# Reading the interface between a minibinder and an AsnC family protein

The surface this binder covers combines an exposed strand, a neighboring helix and nearby loops, with greasy patches set among polar and charged side chains. It belongs to an AsnC family protein from Weeksellaceae, possibly a single domain of it. The binder is a helical protein of 93 residues.

Target sequence: MKSLDKLDYKILNILQEDNTIAIKDLAERIGLSFTPTYERVKSLKNNGIIKKYVAIVDREKVGYELVAYCNVTIKNKSVEILRDFEEKLNKCPEIVEVVSVSGVYDYMIKIVTKNIKEYNDFVEKTFTNYPHIGDYHSSIVLCTVKEETKIFL

Starting binder sequence: GGNNAAVRRVVEHAEEMPIAELEKFIEYVEEVLKFLKKQQAQARERARRDPNEDRDERLARINDEIHTESNRVAAEIIKQLKALLARKKRENQ

In silico complex, binder last:
């Protein structure tokens, strides 16, 4: 499998900013003709280097005013209990990210809701009522300093 | 205290807000503080009602200290935002 070259990285940087660019315009920017540019983009997609294309929504404009990060521990840890908790979290549309973390907590969870009342309802439904819940702590975002999906290559 | 830089950073974000927006932001942070206090009270109630032999008491104390600091920081932010609001209203005369 060929490694990525400088032109592949340039394509990835451009597409991470705007994936609606025409191949013709992309080719011009990277100094290639249409066909080799098209083939490079196709290869990046087929190899899974480009995972998918999505629209990025401005959450505040659609009424989702609150972002929280919740750190959680699970008591009586077993593979089965952790798997059960993870399956429950995967079903929650309010959750946009769940990661297992190093340190004193087991999980860090990013949640997006319309407001603090909906966040409280979510916490009660999901964490407070979970039989194996240990400790959890919600950090409510007061201001967003940077929010970026792009990986600079 | 320990998070004075973090408090200053939030207040700096608010410096450019119009008065009406700053009033709304203060109300929002007050709602957040109310929630944070409720969260800590619920955590303490769970610890009191259902002392679990498997519960890590050291982690529970660390978590309670984190709650206490979070509440303190939010309260300090509110205090400084209200001082900013008062200053803006005087300058708007």
């Amino acid at each position: 499998m060929k490694s990525l070259d400088k032109l592949d990285y340039k394509i990835l940087n451009i597409l991470q900013e705007d994936n609606t660019i025409a191949i013709k315009d992309l080719a011009e920017r990277i100094g290639l003709s249409f066909t080799p540019t098209y083939e490079r983009v196709k290869s990046l997609k087929n190899n899974g280097i480009i995972k998918k294309y999505v629209a990025i929504v401005d959450r505040e404009k659609v009424g989702y005013e609150l972002v929280a990060y919740c750190n959680v521990t699970i008591k009586n840890k077993s593979v089965e209990i952790l798997r059960d908790f993870e399956e429950k979290l995967n079903k929650c549309p309010e959750i946009v990210e769940v990661v297992s973390v190093s340190g004193v907590y087991d999980y860090m969870i990013k949640i997006v809701t319309k407001n603090i009342k909906e966040y409280n309802d979510f916490v009660e439904k999901t964490f407070t009522n979970y039989p194996h819940i240990g400790d959890y702590h919600s950090s409510i975002v007061l201001c967003t300093v940077k929010e970026e999906t792009k990986i600079f290559l | 205290g320990g998070n004075n830089a973090a408090v200053r950073r939030v207040v700096e974000h608010a410096e450019e807000m119009p008065i009406a927006e700053l009033e709304k932001f203060i109300e929002y942070v007050e709602e957040v503080l109310k929630f944070l206090k409720k969260q800590q009270a619920q955590a303490r109630e769970r610890a009191r009602r259902d002392p679990n032999e498997d519960r890590d008491e050291r982690l529970a104390r660390i978590n309670d200290e984190i709650h206490t600091e979070s509440n303190r920081v939010a309260a300090e932010i509110i205090k400084q935002l209200k001082a900013l609001l008062a200053r803006k209203k005087r300058e708007n005369q």

All structures and outcomes here come from computed predictions, and none is measured. Each trial changes the binder and compares the result with the reference, the best design so far. Changes are carried forward only when they produce a new reference.

## 1. F25E

Phe25, in the binder's second helix, only grazes the target's Leu142. What happens when it becomes glutamate?

The design ranks far lower, and the model can no longer place the binder with any certainty. So light a contact hardly explains the loss. Phe25 may support the binder's own fold, or a charge may be unwelcome beside the greasy leucine.

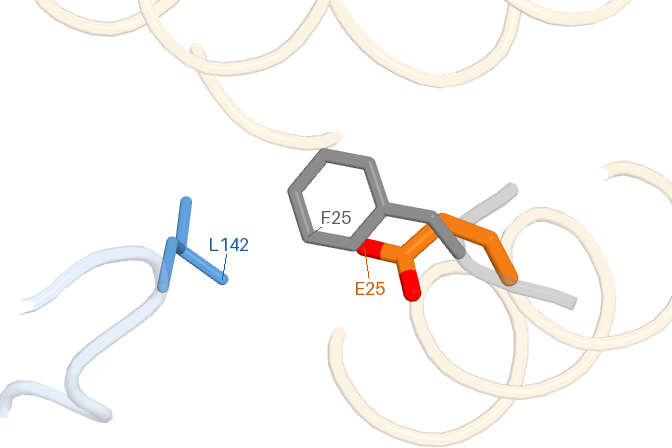
F25E near the target's Leu142, with the old side chain in gray, the new one in orange and target residues in blue. Here and below, any dashes link polar atoms that lie close in one sampled model; a bond that most other predictions lack is treated as absent in the text.

## 2. R46L+I66Q

The binder's Arg46, in helix 2, hydrogen-bonds to and lies against the target's Tyr136, while Ile66, in helix 3, rests on the target's His137. How do leucine and glutamine fare in their places?

The design scores level with the reference. Leu46 meets the target's Ile133, and Gln66 hydrogen-bonds to its Tyr105. The binder's Gln42 and His67 also gain hydrogen bonds, so gains may offset losses.

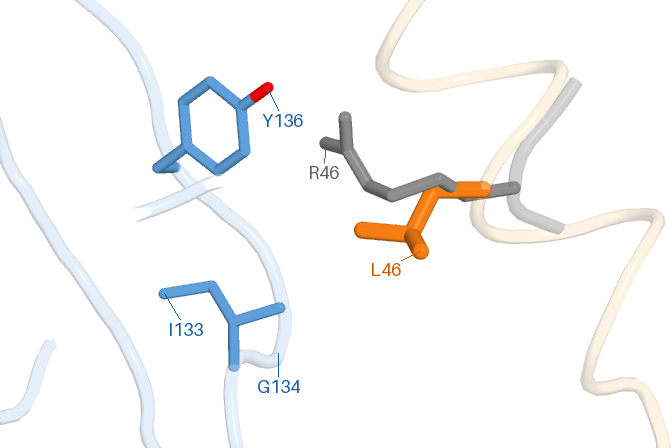
R46L with the target's Ile133, Gly134 and Tyr136.

## 3. Q39E

Gln39, in the binder's second helix, sits against the target's His137 and Ser138, hydrogen-bonding to the serine's side chain and backbone. What does a negative charge of similar shape do?

The design is more likely to bind, by the model, and becomes the reference. Glu39 keeps those contacts and adds the target's Tyr136, whose backbone now bonds to the binder's His67. The binder's Phe35 slips off the target's Ser138 and Ile140. A carboxylate is a strong hydrogen-bond acceptor, which probably suits this exposed strand.

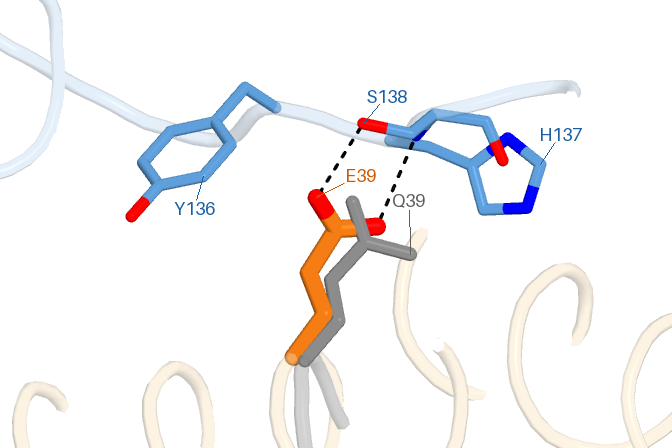
Q39E with the target's Tyr136, His137 and Ser138.

## 4. R55Y+L59Q

The binder's loop residue Arg55 forms a salt bridge with the target's Asp135, and Leu59, in helix 3, leans on the target's Val104. What follows from tyrosine and glutamine here?

The ranking hardly moves. Tyr55 finds no lasting partner, and Gln59 only brushes the target's Thr73, Val104, Tyr105 and Asp135. Neither original contact seems essential.

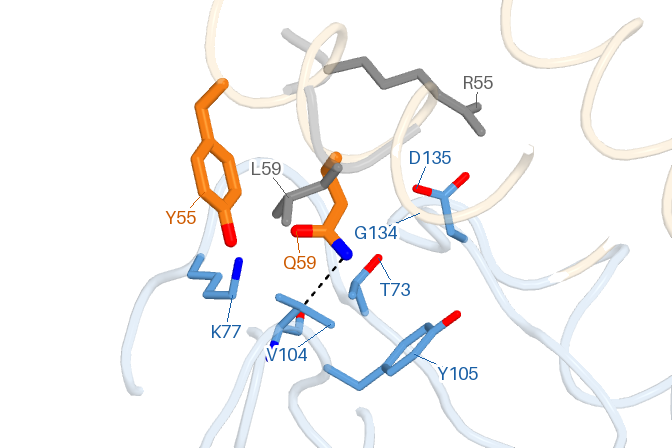
L59Q and R55Y near the target's Val104, Tyr105 and Asp135.

## 5. Y28F+K38R

In the binder's second helix, Tyr28 skims the target's Glu65, Leu66 and Ile140 through Leu142, while Lys38 pairs with the target's Glu124. How does this conservative pair of changes perform?

The modelled interface holds steady. Phe28 skims much the same patch, and Arg38 loses the salt bridge despite keeping the charge. That bridge may matter little, or its loss may mask a gain.

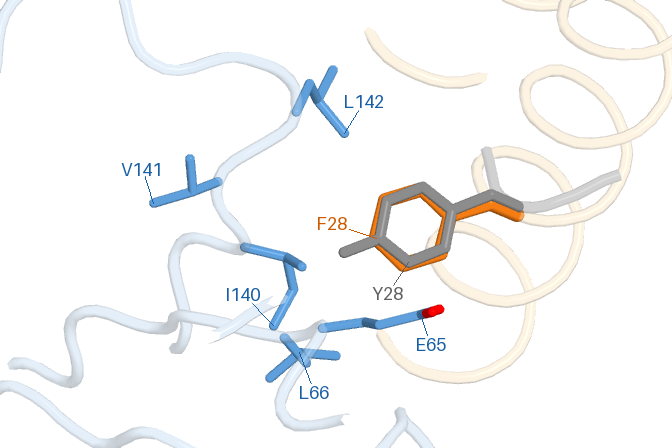
Y28F beside the target's Glu65, Leu66, Ile140, Val141 and Leu142.

## 6. R55Y+I66P

The binder's Arg55 pairs with the target's Asp135, and Ile66 lies against the target's Tyr105 and His137. What do tyrosine and proline bring?

This design scores below the reference. Tyr55 makes no stable contact. Pro66 stays on His137, with a backbone hydrogen bond, but leaves Tyr105, and the binder's Leu59, Asn63 and His67 all lose interactions. Proline plausibly distorts helix 3, though the paired changes leave the cause uncertain.

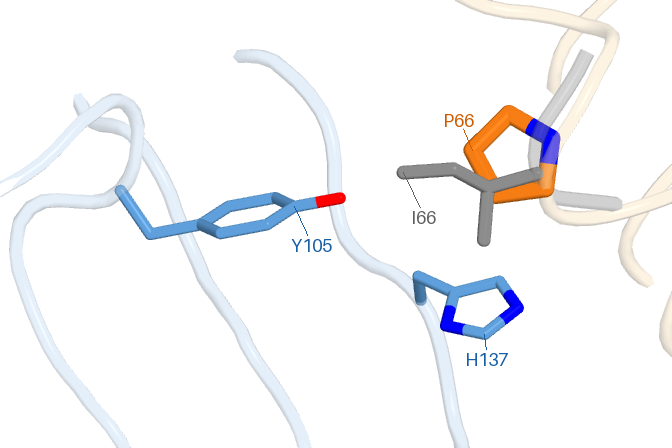
I66P with the target's Tyr105 and His137.

## 7. R46W

The binder's Arg46 both touches and hydrogen-bonds to the target's Tyr136. How does tryptophan compare?

The design ranks lower. Trp46 gives up Tyr136 for the target's Ile133, suggesting that a flexible polar side chain suits this spot better than a bulky ring. Leucine makes the same trade in trial 2 without a net cost, perhaps because it is smaller or because I66Q compensates.

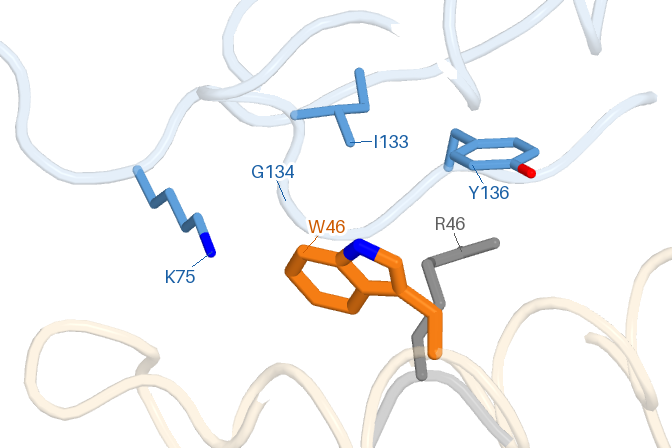
R46W among the target's Lys75, Ile133, Gly134 and Tyr136.

## 8. Q42K

Gln42, in the binder's second helix, just reaches the target's Glu124. What is the effect of a lysine facing that acid?

The modelled interface deteriorates. Lys42 does form a salt bridge with Glu124 and a hydrogen bond with the target's Asn120. However, the binder's Glu39 loses the target's Tyr136, His137 and Ser138 backbone. The new bonds seem to come at the expense of more valuable ones.

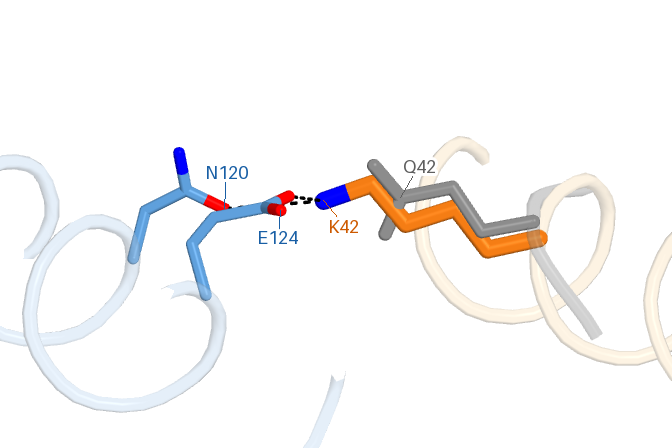
Q42K with the target's Asn120 and Glu124.

## 9. R55Y+R58D

The binder's Arg55 bridges to the target's Asp135, while Arg58, in helix 3, has no regular partner. What happens when both positive charges go?

The design ranks about where the reference does. This time Tyr55 settles against the target's Gly134 and Asp135, hydrogen-bonding to the latter. Asp58 stays free, and the binder's Ile66 leaves the target's Tyr105. Again the salt bridge appears replaceable.

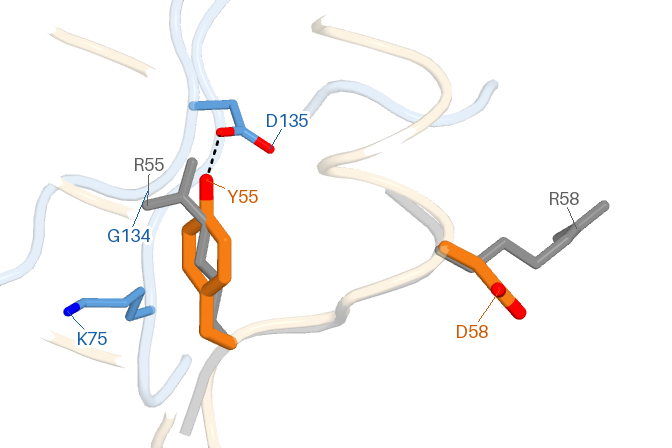
R55Y and R58D near the target's Lys75, Gly134 and Asp135.

## 10. H13Y+E53V

His13, in the binder's first helix, rests on the target's Cys143, and loop residue Glu53 makes no consistent contact. How do tyrosine and valine fare?

By the model, binding is about as likely as before. Tyr13 keeps Cys143 and extends to the target's Val145, while Val53 stays clear. This edge apparently has room for a larger ring, with no evident reward.

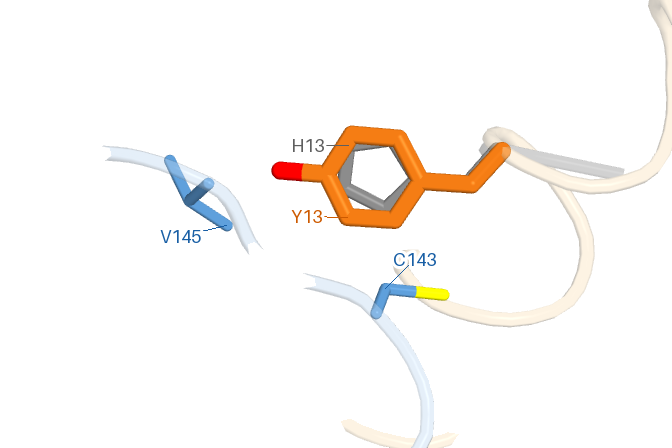
H13Y with the target's Cys143 and Val145.

## 11. V32L+L36S

In the binder's second helix, Val32 sits on the target's Ile140, and Leu36 lightly touches the target's Ser138. What comes of enlarging one and shrinking the other?

The design is less likely to bind, by the model. Leu32 still meets Ile140, but Ser36 loses touch. The binder's His67 drops its bond to the target's Tyr136, and Arg55 nears the target's like-charged Lys77. Either change could have shifted how the helix sits.

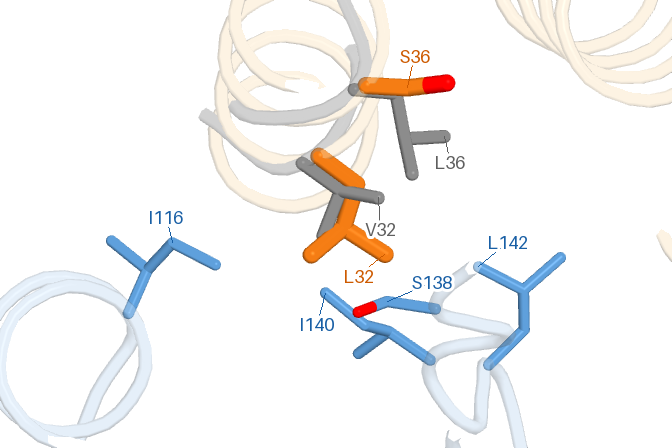
V32L and L36S with the target's Ile116, Ser138, Ile140 and Leu142.

## 12. V32F

The binder's Val32 rests against the target's Ile140. What does phenylalanine do in that space?

The design scores far below the reference. Yet Phe32 touches more of the target, reaching Ile116 and Ser139 as well as Ile140. The added contacts do not explain the drop, but together with the leucine trial it suggests a snug site that prefers a small side chain.

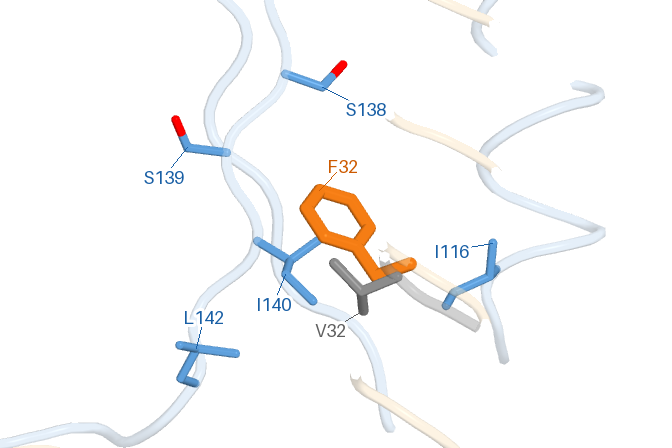
V32F among the target's Ile116, Ser138, Ser139, Ile140 and Leu142.

## 13. F35W

Phe35, in the binder's second helix, nestles against Ile116, Tyr119 and Asn120 on the target's helix. How does a larger aromatic ring perform?

The modelled interface deteriorates. Trp35 adds the target's Val123 and Ser138 and hydrogen-bonds to Asn120. Meanwhile the binder's Glu39 loses the target's His137 and its hydrogen bonds to Ser138, so the larger ring probably crowds it out of position.

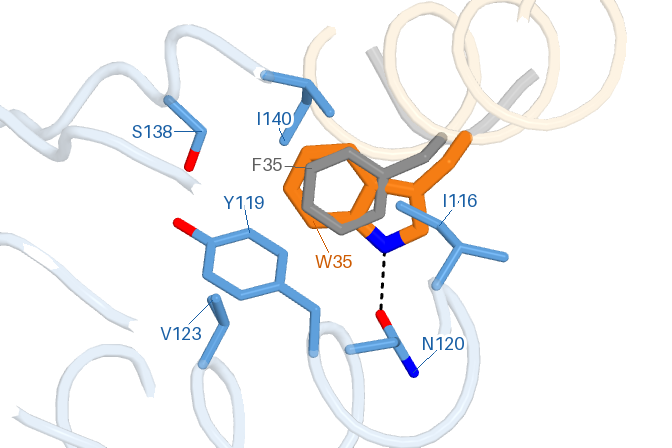
F35W with the target's Ile116, Tyr119, Asn120, Val123 and Ser138.

## 14. R55Y+H67Q

The binder's Arg55 pairs with the target's Asp135. His67, in helix 3, lies on the target's His137 and hydrogen-bonds to the Tyr136 backbone. What results from tyrosine and glutamine?

The design ranks lower. Tyr55 merely grazes the target's Val104, and Gln67 bonds to His137 in place of Tyr136. The binder's Ile66 comes off the target's Tyr105 and His137. Since R55Y is tolerated in trials 4 and 9, H67Q is the likelier cause, although it is never tested alone.

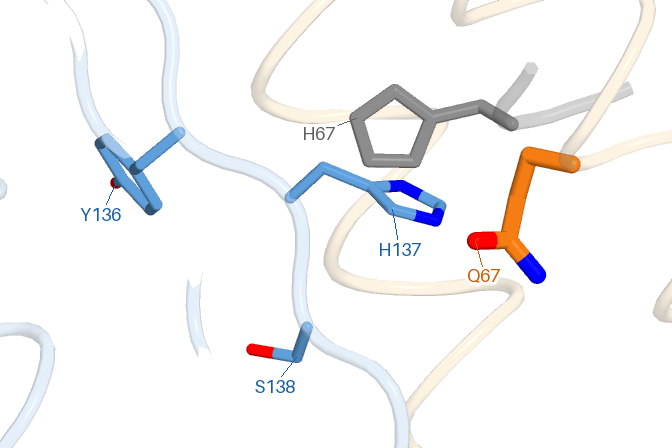
H67Q with the target's Tyr136, His137 and Ser138.

## 15. A60W

Ala60, in the binder's third helix, makes only glancing contact with the target's Asp135. What does the bulk of tryptophan do here?

The design scores much the same. Trp60 also just brushes Asp135, so the ring probably points mostly into solvent.

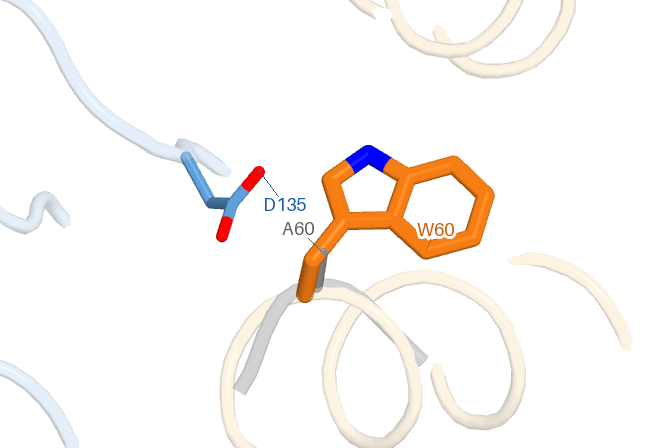
A60W near the target's Asp135.

## 16. N63M

Asn63, in the binder's third helix, hydrogen-bonds to the target's Tyr105 and touches its Asp135. How does nonpolar methionine compare?

The modelled interface is essentially no better or worse. Met63 lies against both residues without the hydrogen bond. The binder's Arg46 gains bonds to the target's Gly134 and Asp135, while Ile66 and His67 lose contacts, so the effects may cancel.

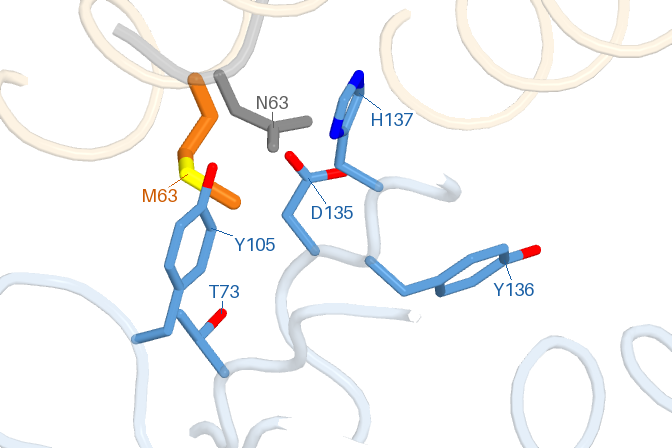
N63M among the target's Thr73, Tyr105, Asp135, Tyr136 and His137.

## 17. E53F

Glu53, in the binder's loop, has no settled partner on the target. What happens with phenylalanine there?

The ranking stays about level. Phe53 also remains out of contact, like valine earlier, so this position seems too distant to matter.

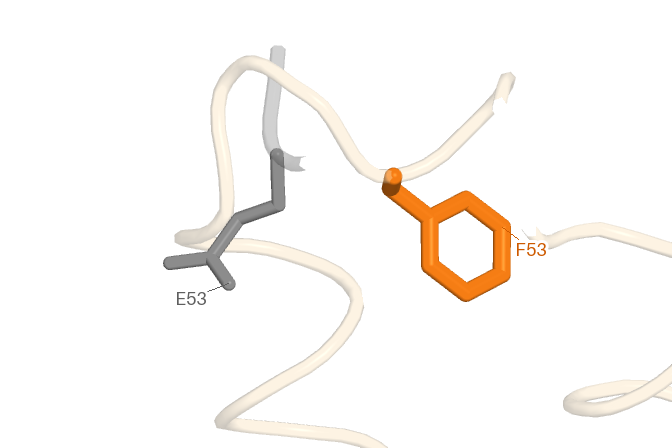
E53F with the old binder laid onto the new pose and no target residue close enough to draw.

## 18. R9E+Y28F

Arg9, in the binder's first helix, has no lasting target contact, and Tyr28 skims the patch around the target's Leu142. How do glutamate and phenylalanine fare together?

The design ranks higher and becomes the reference. Glu9 lies against the target's Val145, while Phe28 and the binder's Val10 close onto Leu142. Dropping the tyrosine hydroxyl may favor this greasy cluster. Still, Y28F brings no gain alongside K38R, and R9E is never tested alone, so the credit belongs to the pair.

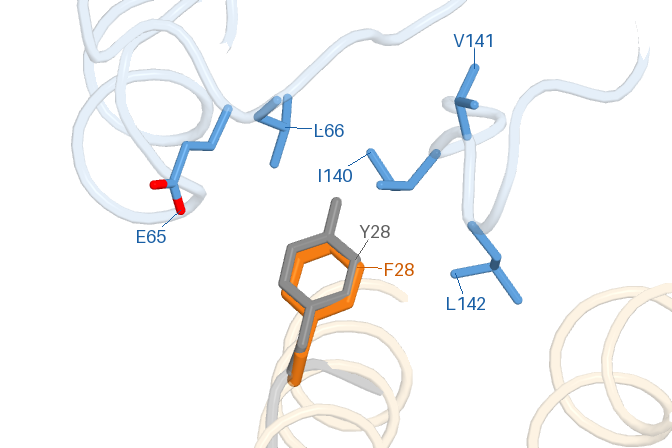
Y28F beside the target's Glu65, Leu66, Ile140, Val141 and Leu142.

## The best design and what the target wants

The best design carries R9E+Y28F+Q39E. It ranks far higher than the starting binder, and its interface is predicted with confidence.

Final binder sequence: GGNNAAVREVVEHAEEMPIAELEKFIEFVEEVLKFLKKEQAQARERARRDPNEDRDERLARINDEIHTESNRVAAEIIKQLKALLARKKRENQ

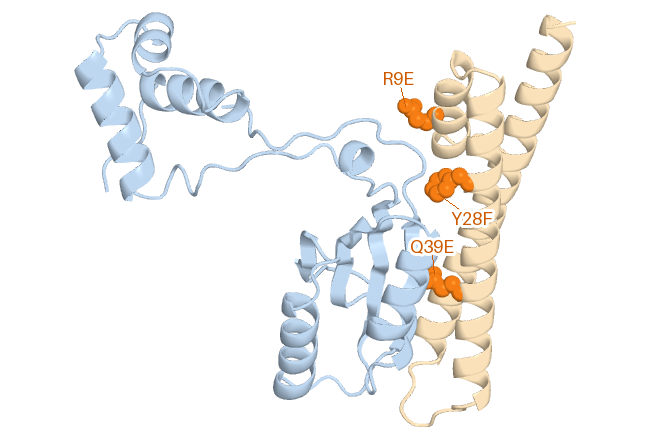
The final complex, with the target in pale blue, the binder in pale orange and side chains that differ from the start as orange spheres.

The predictions favor a binder that holds the target's strand from Tyr136 to Ser138 with polar side chains. Glutamate at binder position 39 is the clearest preference, supported by Arg46 and probably His67 from either side of that contact.

Next to this, the model favors nonpolar side chains of the right size. On the binder, that means a small Val32 on the target's Ile140, Phe35 against the target's helix, and Phe25 and Phe28 around the target's Leu142, with Phe28 accompanied by Glu9. Binder positions 13, 53, 55, 58, 60 and 63 tolerate the replacements tried.

The predictions argue against a negative charge at binder position 25, extra bulk at 32 or 35, lysine at 42, tryptophan at 46 and, probably, proline in helix 3. Above all, they disfavor new contacts that pull Glu39 away from the target's strand.